# Designing a minibinder for a desulfoferrodoxin iron-binding domain protein

The target is a bacterial desulfoferrodoxin ferrous iron-binding domain-containing protein.

Target sequence: MKQMKRREFIKNTAIIGGAAMSLSVLPGTVHADKGQPPQTLKDPENPSTLEKKHVPLVEAPTQVKKDQWFDVRVKVGFMIPHPSTPGHWIDEIKLLVNGKEVSEIDNDMGGISSPDGCFRIKLQGPAEIRAIIHCNLHGTWTGDSVKVNVS

Starting binder: QPPAWEKNFEPYYYLFVRVLNNIPDNNLEKASEKAVELLVERFKMSERDARELARRLARRQEEIDRQ

This is the structural model for those sequences.
Amino acid sequence: MKQMKRREFIKNTAIIGGAAMSLSVLPGTVHADKGQPPQTLKDPENPSTLEKKHVPLVEAPTQVKKDQWFDVRVKVGFMIPHPSTPGHWIDEIKLLVNGKEVSEIDNDMGGISSPDGCFRIKLQGPAEIRAIIHCNLHGTWTGDSVKVNVS
Amino acid sequence: QPPAWEKNFEPYYYLFVRVLNNIPDNNLEKASEKAVELLVERFKMSERDARELARRLARRQEEIDRQ
């Protein structure tokens, strides 16, 4: 039998019902969240512990000059620090501009890599900037976008 | 003695950015005024404390703007 990836199998099994409930023998890795909408804050006034550790903060200027480089910083764990250990870390930070992925940091080794990212970009016009991050144990997360105007 | 929010500043900054996203032209003065309202109404802050925090939140954004 062909070995399906857990995230694909869980998605299909949720449609099939009872058989999906019995397939918990696969690794408890994050692949259940890949191919699914990213997790985010459900109630900003009452965030869960997982939300506090994983929802990314995007820092960017409110206004930039057309075609001039500027920095965008992404901070994971700004409410509750996220660990970086060999078994538990933020292994991917993606930057999206107007919904399109434009840059990515892949952290291949936990324990050394920071849950923070810094990206240097330039814009032709107004944009919304968003981050999508992945934790190797807790899946894929996103937060609020930031609007950047261009003069 | 640093104010208590200096150690818990980042969650307030996240909320400030949400306010700013809903302000036309990302106007920091209008966002600061709206943040004061939010801090008083929802967080039960005194108007004085809310104004001080909103000023620091706006200053944080001004520093980012000046990169």

All structures and effects here are computed, not measured, and come from comparing predicted interfaces.

## Around the binder's Tyr14

What does Y14W/D65Q do to the starting binder? It is predicted to destabilize the complex. Tyr14, in the first helix, nestles among the target's Leu41, Val55, Leu57 and Phe78 and hydrogen-bonds to Asp144. Tryptophan reaches the target's Met79 but gives up Leu57 and the polar link, and the pose shifts. In the third helix, Gln65 still hydrogen-bonds to the target's Thr62, so the missing tyrosine hydroxyl is the likelier culprit. The starting design remains the template for further changes.

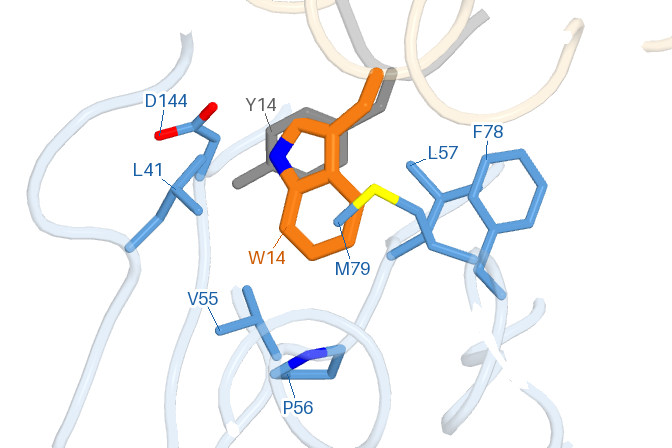
Y14W, with the old side chain in gray, the new one in orange and target residues including Leu41, Phe78 and Asp144 in blue. Dashes in these pictures mark polar contacts in a single prediction; the description keeps to bonds found in a majority of the models.

And Y14W/L20F/N21F? This variant ranks lower. Trp14 again forgoes the target's Asp144. Phe20 rests on the target's Thr62 as leucine did, while Phe21 swaps hydrogen bonds with the backbone of the target's Ser145 and Lys147 for nonpolar contact. The extra aromatic surface apparently cannot repay the lost polar pairing.

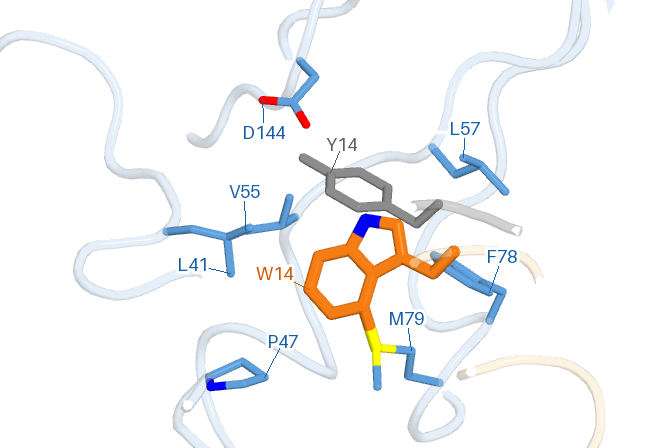
Y14W beside the target's Leu41, Val55, Phe78 and Asp144.

## Position 10 and the third helix

How does E10G/D65N fare? The modelled interface improves, and this becomes the template. Glycine sacrifices a salt bridge to the target's Lys75 and most contact with Phe78, but removes a negative charge near Glu59. Asn65 preserves the hydrogen bonds to the target's Thr62 with a neutral amide. Shedding charge may help at either site.

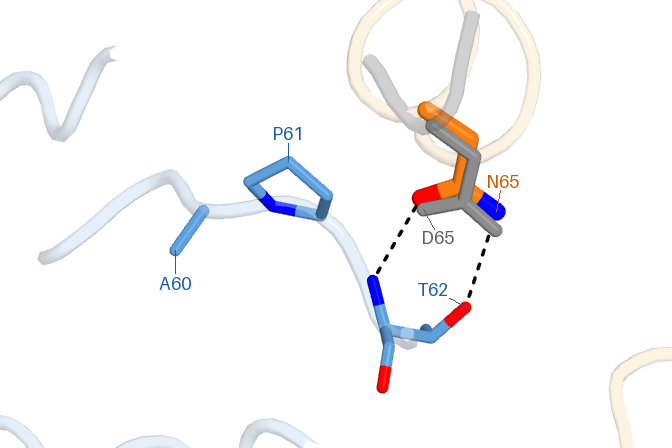
D65N beside the target's Ala60, Pro61 and Thr62.

What comes of R60T/Q67E? Predicted affinity decreases. Arg60 formed a salt bridge with the target's Glu59, and the terminal Gln67 lay against the target's Pro61 while hydrogen-bonding to the Asp71 backbone. Neither replacement holds a lasting contact. Glutamate lacks glutamine's side-chain donor and may also be repelled by that aspartate.

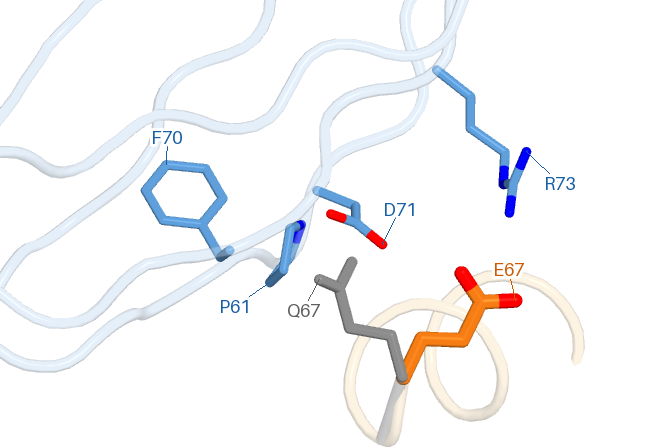
Q67E with the target's Pro61, Phe70, Asp71 and Arg73.

Where does G10M/Q61F lead? To a far poorer predicted binder. Gln61 had hydrogen-bonded to the backbone of the target's Ala60, which a phenyl ring cannot do, and methionine adds bulk where glycine only grazed the target. The variant cannot be placed reliably, so there are no new contacts to explain the drop.

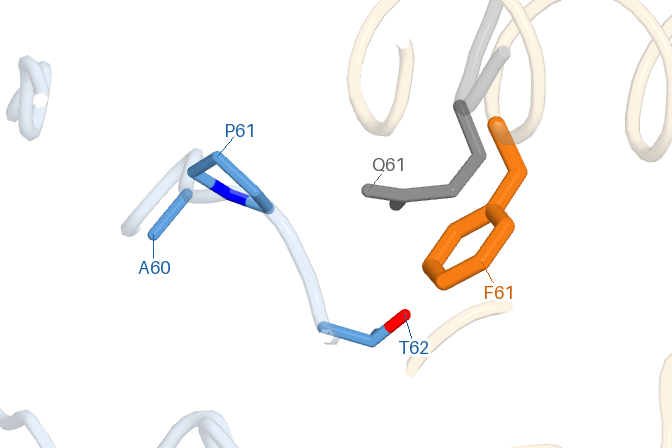
Q61F near the target's Ala60, Pro61 and Thr62.

## The second helix and the target's Thr62

What is the effect of Y13K/R42W? The modelled interface deteriorates. Lys13 still leans on the target's Leu57, as tyrosine did. In the second helix, however, Arg42's salt bridge to the target's Glu45 disappears, and tryptophan meets the target's Arg6 and Phe9 in a shifted pose. That charge pair may help hold the binder in register.

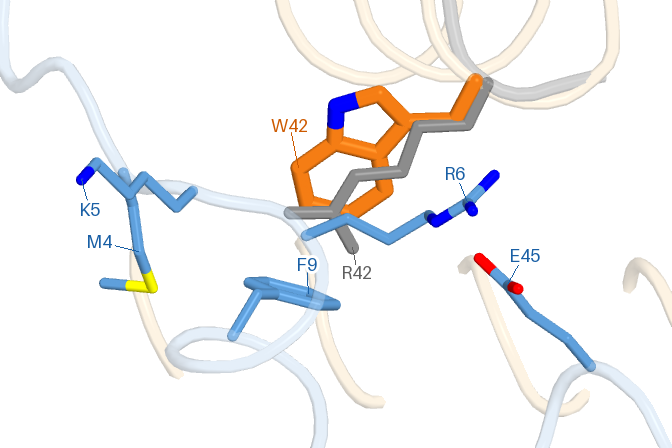
R42W, with the old binder laid onto the new pose, near the target's Arg6, Phe9 and Glu45.

What about N26H/N65H? This pair ranks far lower. Asn26, in the loop after the first helix, hydrogen-bonded to the backbone of the target's Thr62 and Lys147, whereas histidine merely lies against them. His65 trades its bonds to the target's Thr62 for contact with Gln63. The rings probably cannot reproduce the small amides' geometry.

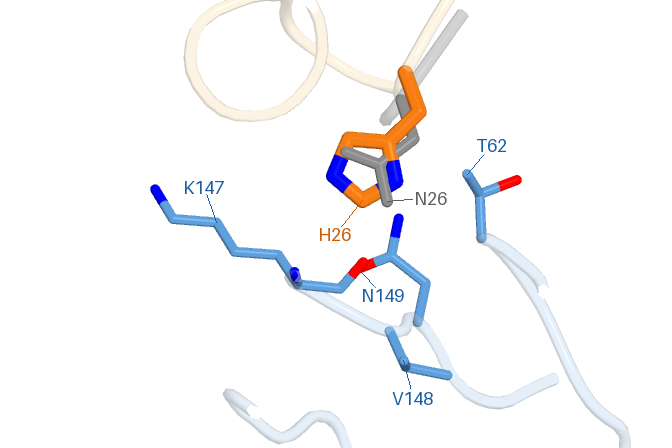
N26H among the target's Thr62, Lys147 and Asn149.

How does P11T/N65L compare? Predicted affinity decreases sharply. Thr11 retains proline's contact with the target's Met79 and adds Pro47. Leu65 covers the target's Pro61 and Thr62 but cannot hydrogen-bond through its side chain, and the binder's Leu20, Asn26 and Gln61 also lose contacts with Thr62. This suggests that Asn65 helps organize the whole patch.

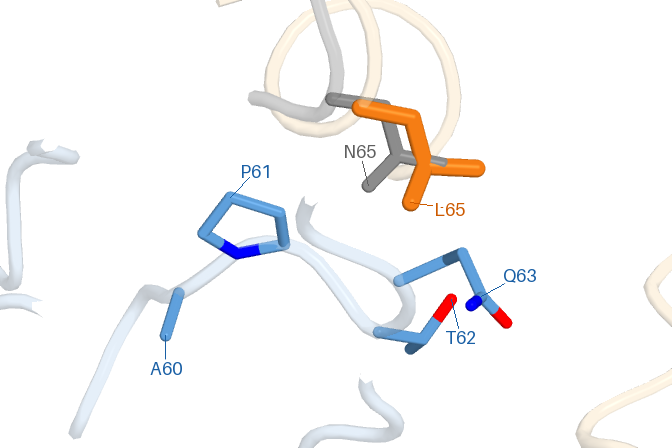
N65L next to the target's Pro61, Thr62 and Gln63.

## Along the first helix

What happens with G10L/P11V? It is predicted to stabilize the complex, and both changes enter the template. Leu10 settles against the target's Phe78, and Val11 takes over proline's contact with Met79. Farther along, the binder's Val17 gains contact with the target's Val146. Nonpolar side chains suit these greasy partners, and replacing glycine and proline may also steady the helix.

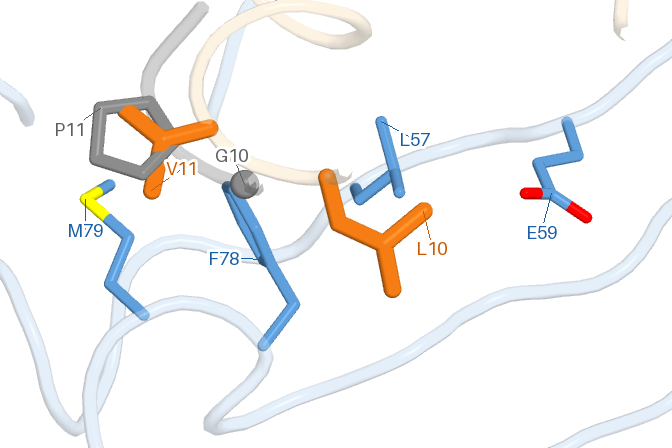
G10L/P11V facing the target's Leu57, Phe78 and Met79.

What does Y14D/L20V bring? A poorer predicted binder. Asp14 still touches the target's Leu57 and Phe78, but loses Leu41, Val55 and the hydrogen bonds to Asp144, which it now faces with a like charge. Position 20 only brushes the target's Thr62 before and after, so the aspartate probably does more of the damage.

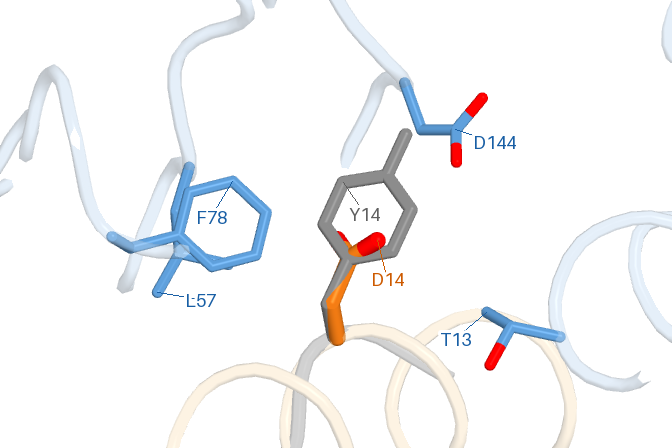
Y14D, with the old binder laid onto the new pose, near the target's Leu57, Phe78 and Asp144.

How does L10G/R60Q turn out? Predicted affinity increases, giving a new template. Gly10 surrenders the close contact with the target's Phe78. Gln60 gives up the salt bridge to the target's Glu59 but removes a positive charge near Lys75. Meanwhile, the binder's Tyr14 picks up the target's Met79, and Leu20 returns to Thr62. Charge relief or better seating could explain the gain; either way, Leu10 and Arg60 are dispensable here.

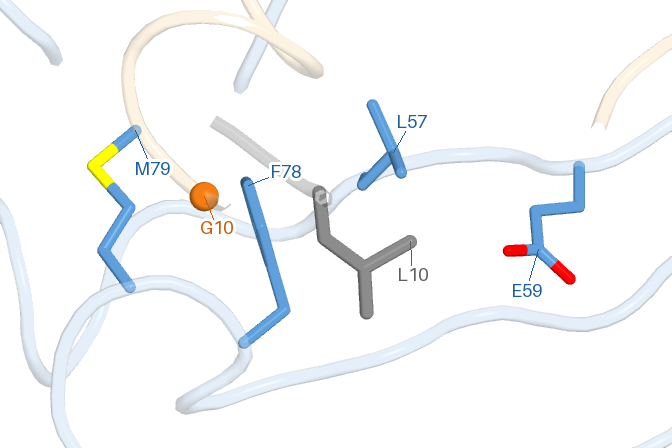
L10G near the target's Leu57, Phe78 and Met79.

What difference does V11T/N21Q make? The ranking is essentially unchanged, and the template stays. Thr11 touches the target's Pro47 instead of Met79. Gln21 reproduces asparagine's contact with the target's Val146 and its hydrogen bonds with Lys147, suggesting room for either amide.

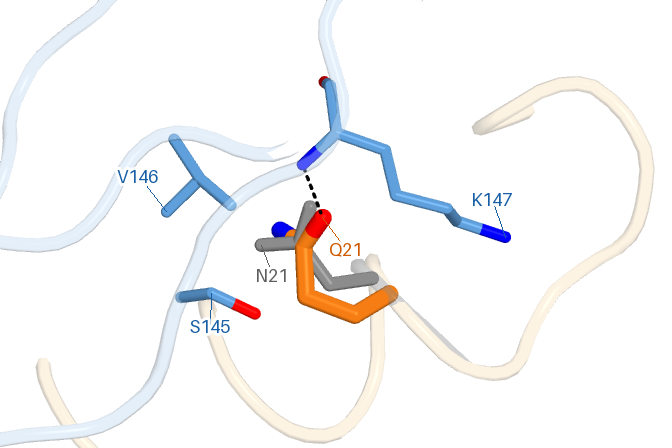
N21Q alongside the target's Ser145, Val146 and Lys147.

And the combination L15K/V17F/F43R? The modelled interface deteriorates badly. Lys15 leaves leucine's contact with the target's Pro44, and both it and Arg43 form salt bridges to Glu45, where Phe43 used to rest. Phe17 touches the target's Leu57 as valine did. The contacts do not explain so large a loss, though crowding positive charges beside the binder's Arg42 could be costly.

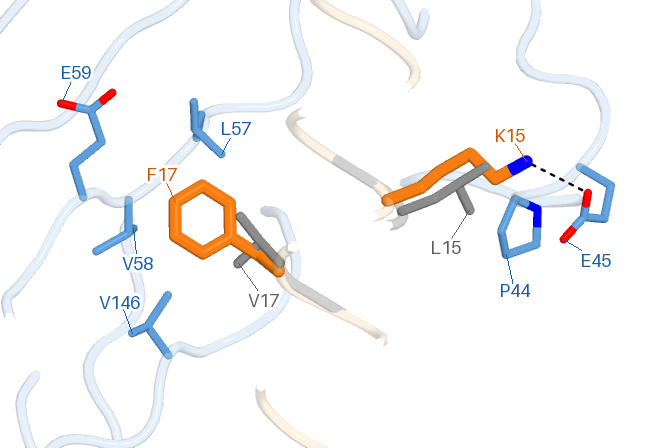
V17F and L15K with the target's Pro44, Glu45, Leu57 and Val146.

## In and around the loop and third helix

What follows from I23V/L53V/L57A? The variant ranks higher and is carried forward. Ile23, in the loop, only skimmed the target's Lys147, and none of the three new residues makes a persistent target contact. The interface offers no explanation, although smaller side chains might alter how the binder's helices settle together.

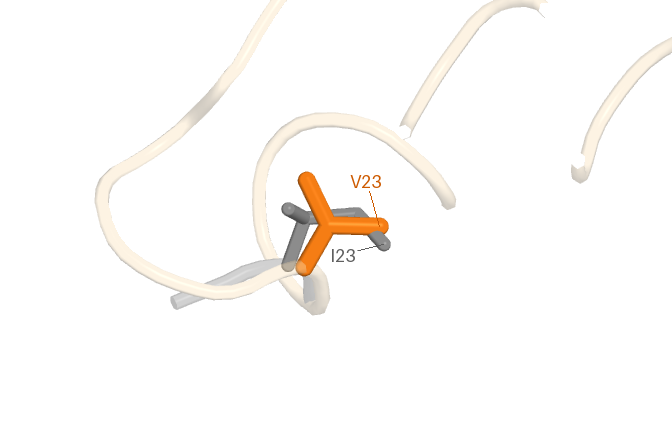
I23V, with no target residue close enough to draw.

How does V11I/N26D/N65L perform? It is predicted to destabilize the complex severely. Ile11 extends valine's reach from the target's Met79 to Leu41 and Pro44. Asp26 hydrogen-bonds to the target's Thr62 instead of the Lys147 backbone. Leu65 again forfeits hydrogen bonding to Thr62, and the binder's Leu20 and Gln61 come away from it. The recurring pattern casts suspicion on Leu65.

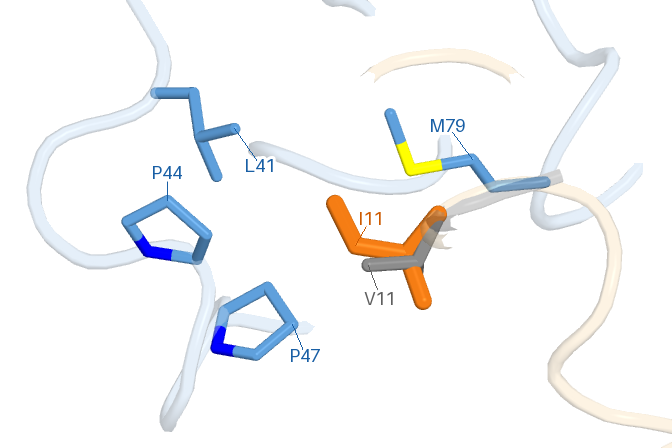
V11I among the target's Leu41, Pro44, Pro47 and Met79.

What is the result of Y14L/Q67F? It is a much poorer predicted binder. Leu14 retains only the target's Leu41 and Phe78, losing Val55, Met79 and Asp144. Phe67 spreads over the target's Glu59, Pro61, Asp71 and Arg73, but without glutamine's backbone hydrogen bond. Greasy contact alone seems insufficient for this pair of sites.

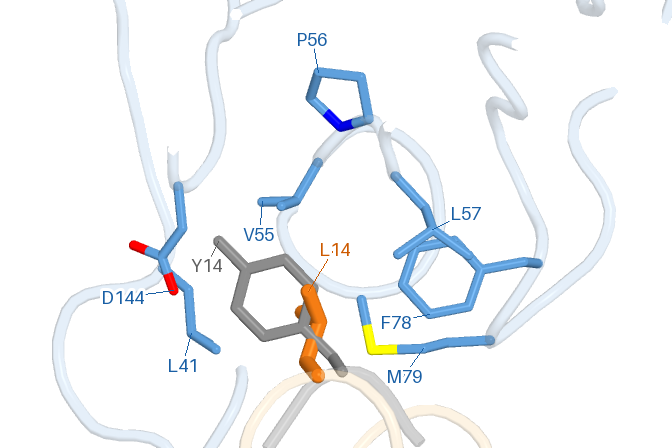
Y14L with the target's Leu41, Val55, Phe78, Met79 and Asp144.

Where does N26E/N65Q/Q67M land? It ranks lower than the template. Glu26 hydrogen-bonds to the target's Asn149 in place of the Lys147 backbone, and Met67 lets go of the target's Pro61 and Asp71, scarcely reaching Arg73. Gln65 maintains the bonds to the target's Thr62, so the losses at binder positions 26 and 67 are the more plausible cause.

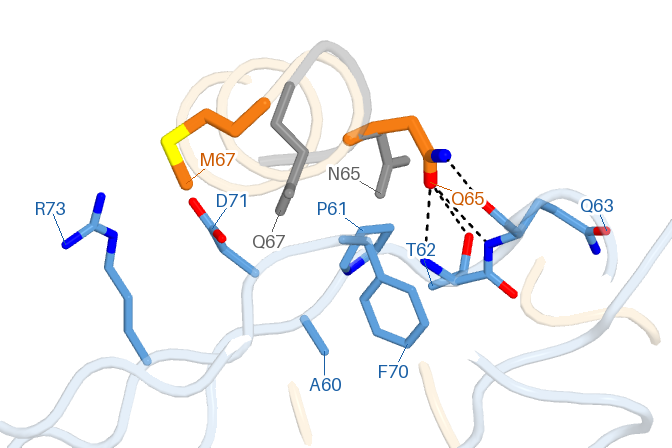
N65Q and Q67M near the target's Pro61, Thr62, Asp71 and Arg73.

## What this target wants from a binder

The best design overall carries E10G/P11V/I23V/L53V/L57A/R60Q/D65N. It ranks far higher than the start, with a confidently predicted interface.

Final binder: QPPAWEKNFGVYYYLFVRVLNNVPDNNLEKASEKAVELLVERFKMSERDAREVARRAARQQEEINRQ

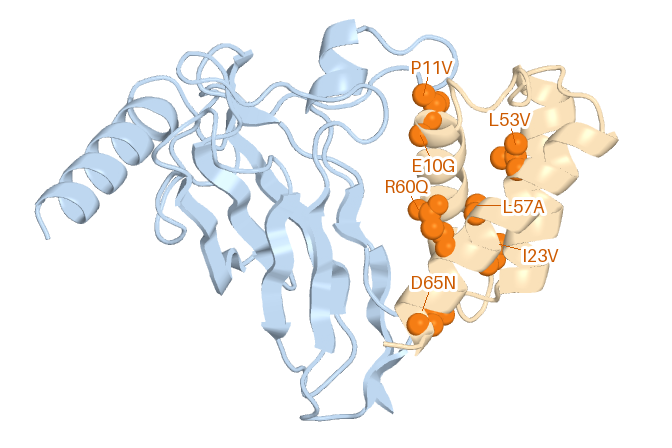
The final complex, with the target in pale blue, the binder in pale orange and side chains that differ from the start as orange spheres.

Because changes came in groups, each position's role is an inference. The predictions favor tyrosine at binder position 14, combining a ring for the target's Leu41, Val55, Phe78 and Met79 with a hydroxyl for Asp144. Variants with tryptophan, aspartate or leucine there all rank lower. Nearby, they favor nonpolar Val11 and Leu15 against the target's Met79 and Pro44, with Arg42 pairing with its Glu45.

Elsewhere the predictions favor neutral amides that reach the target's backbone: binder Asn21 or Gln21 and Asn26 for Lys147, Gln61 for Ala60, Asn65 for Thr62, and Gln67 for Asp71. Uncharged residues at binder positions 10 and 60, and smaller ones at 23, 53 and 57, accompany gains. The moves to avoid are replacing those interface amides with rings, greasy chains or acids, placing a negative charge by the target's Asp144, and piling extra positive charge around its Glu45.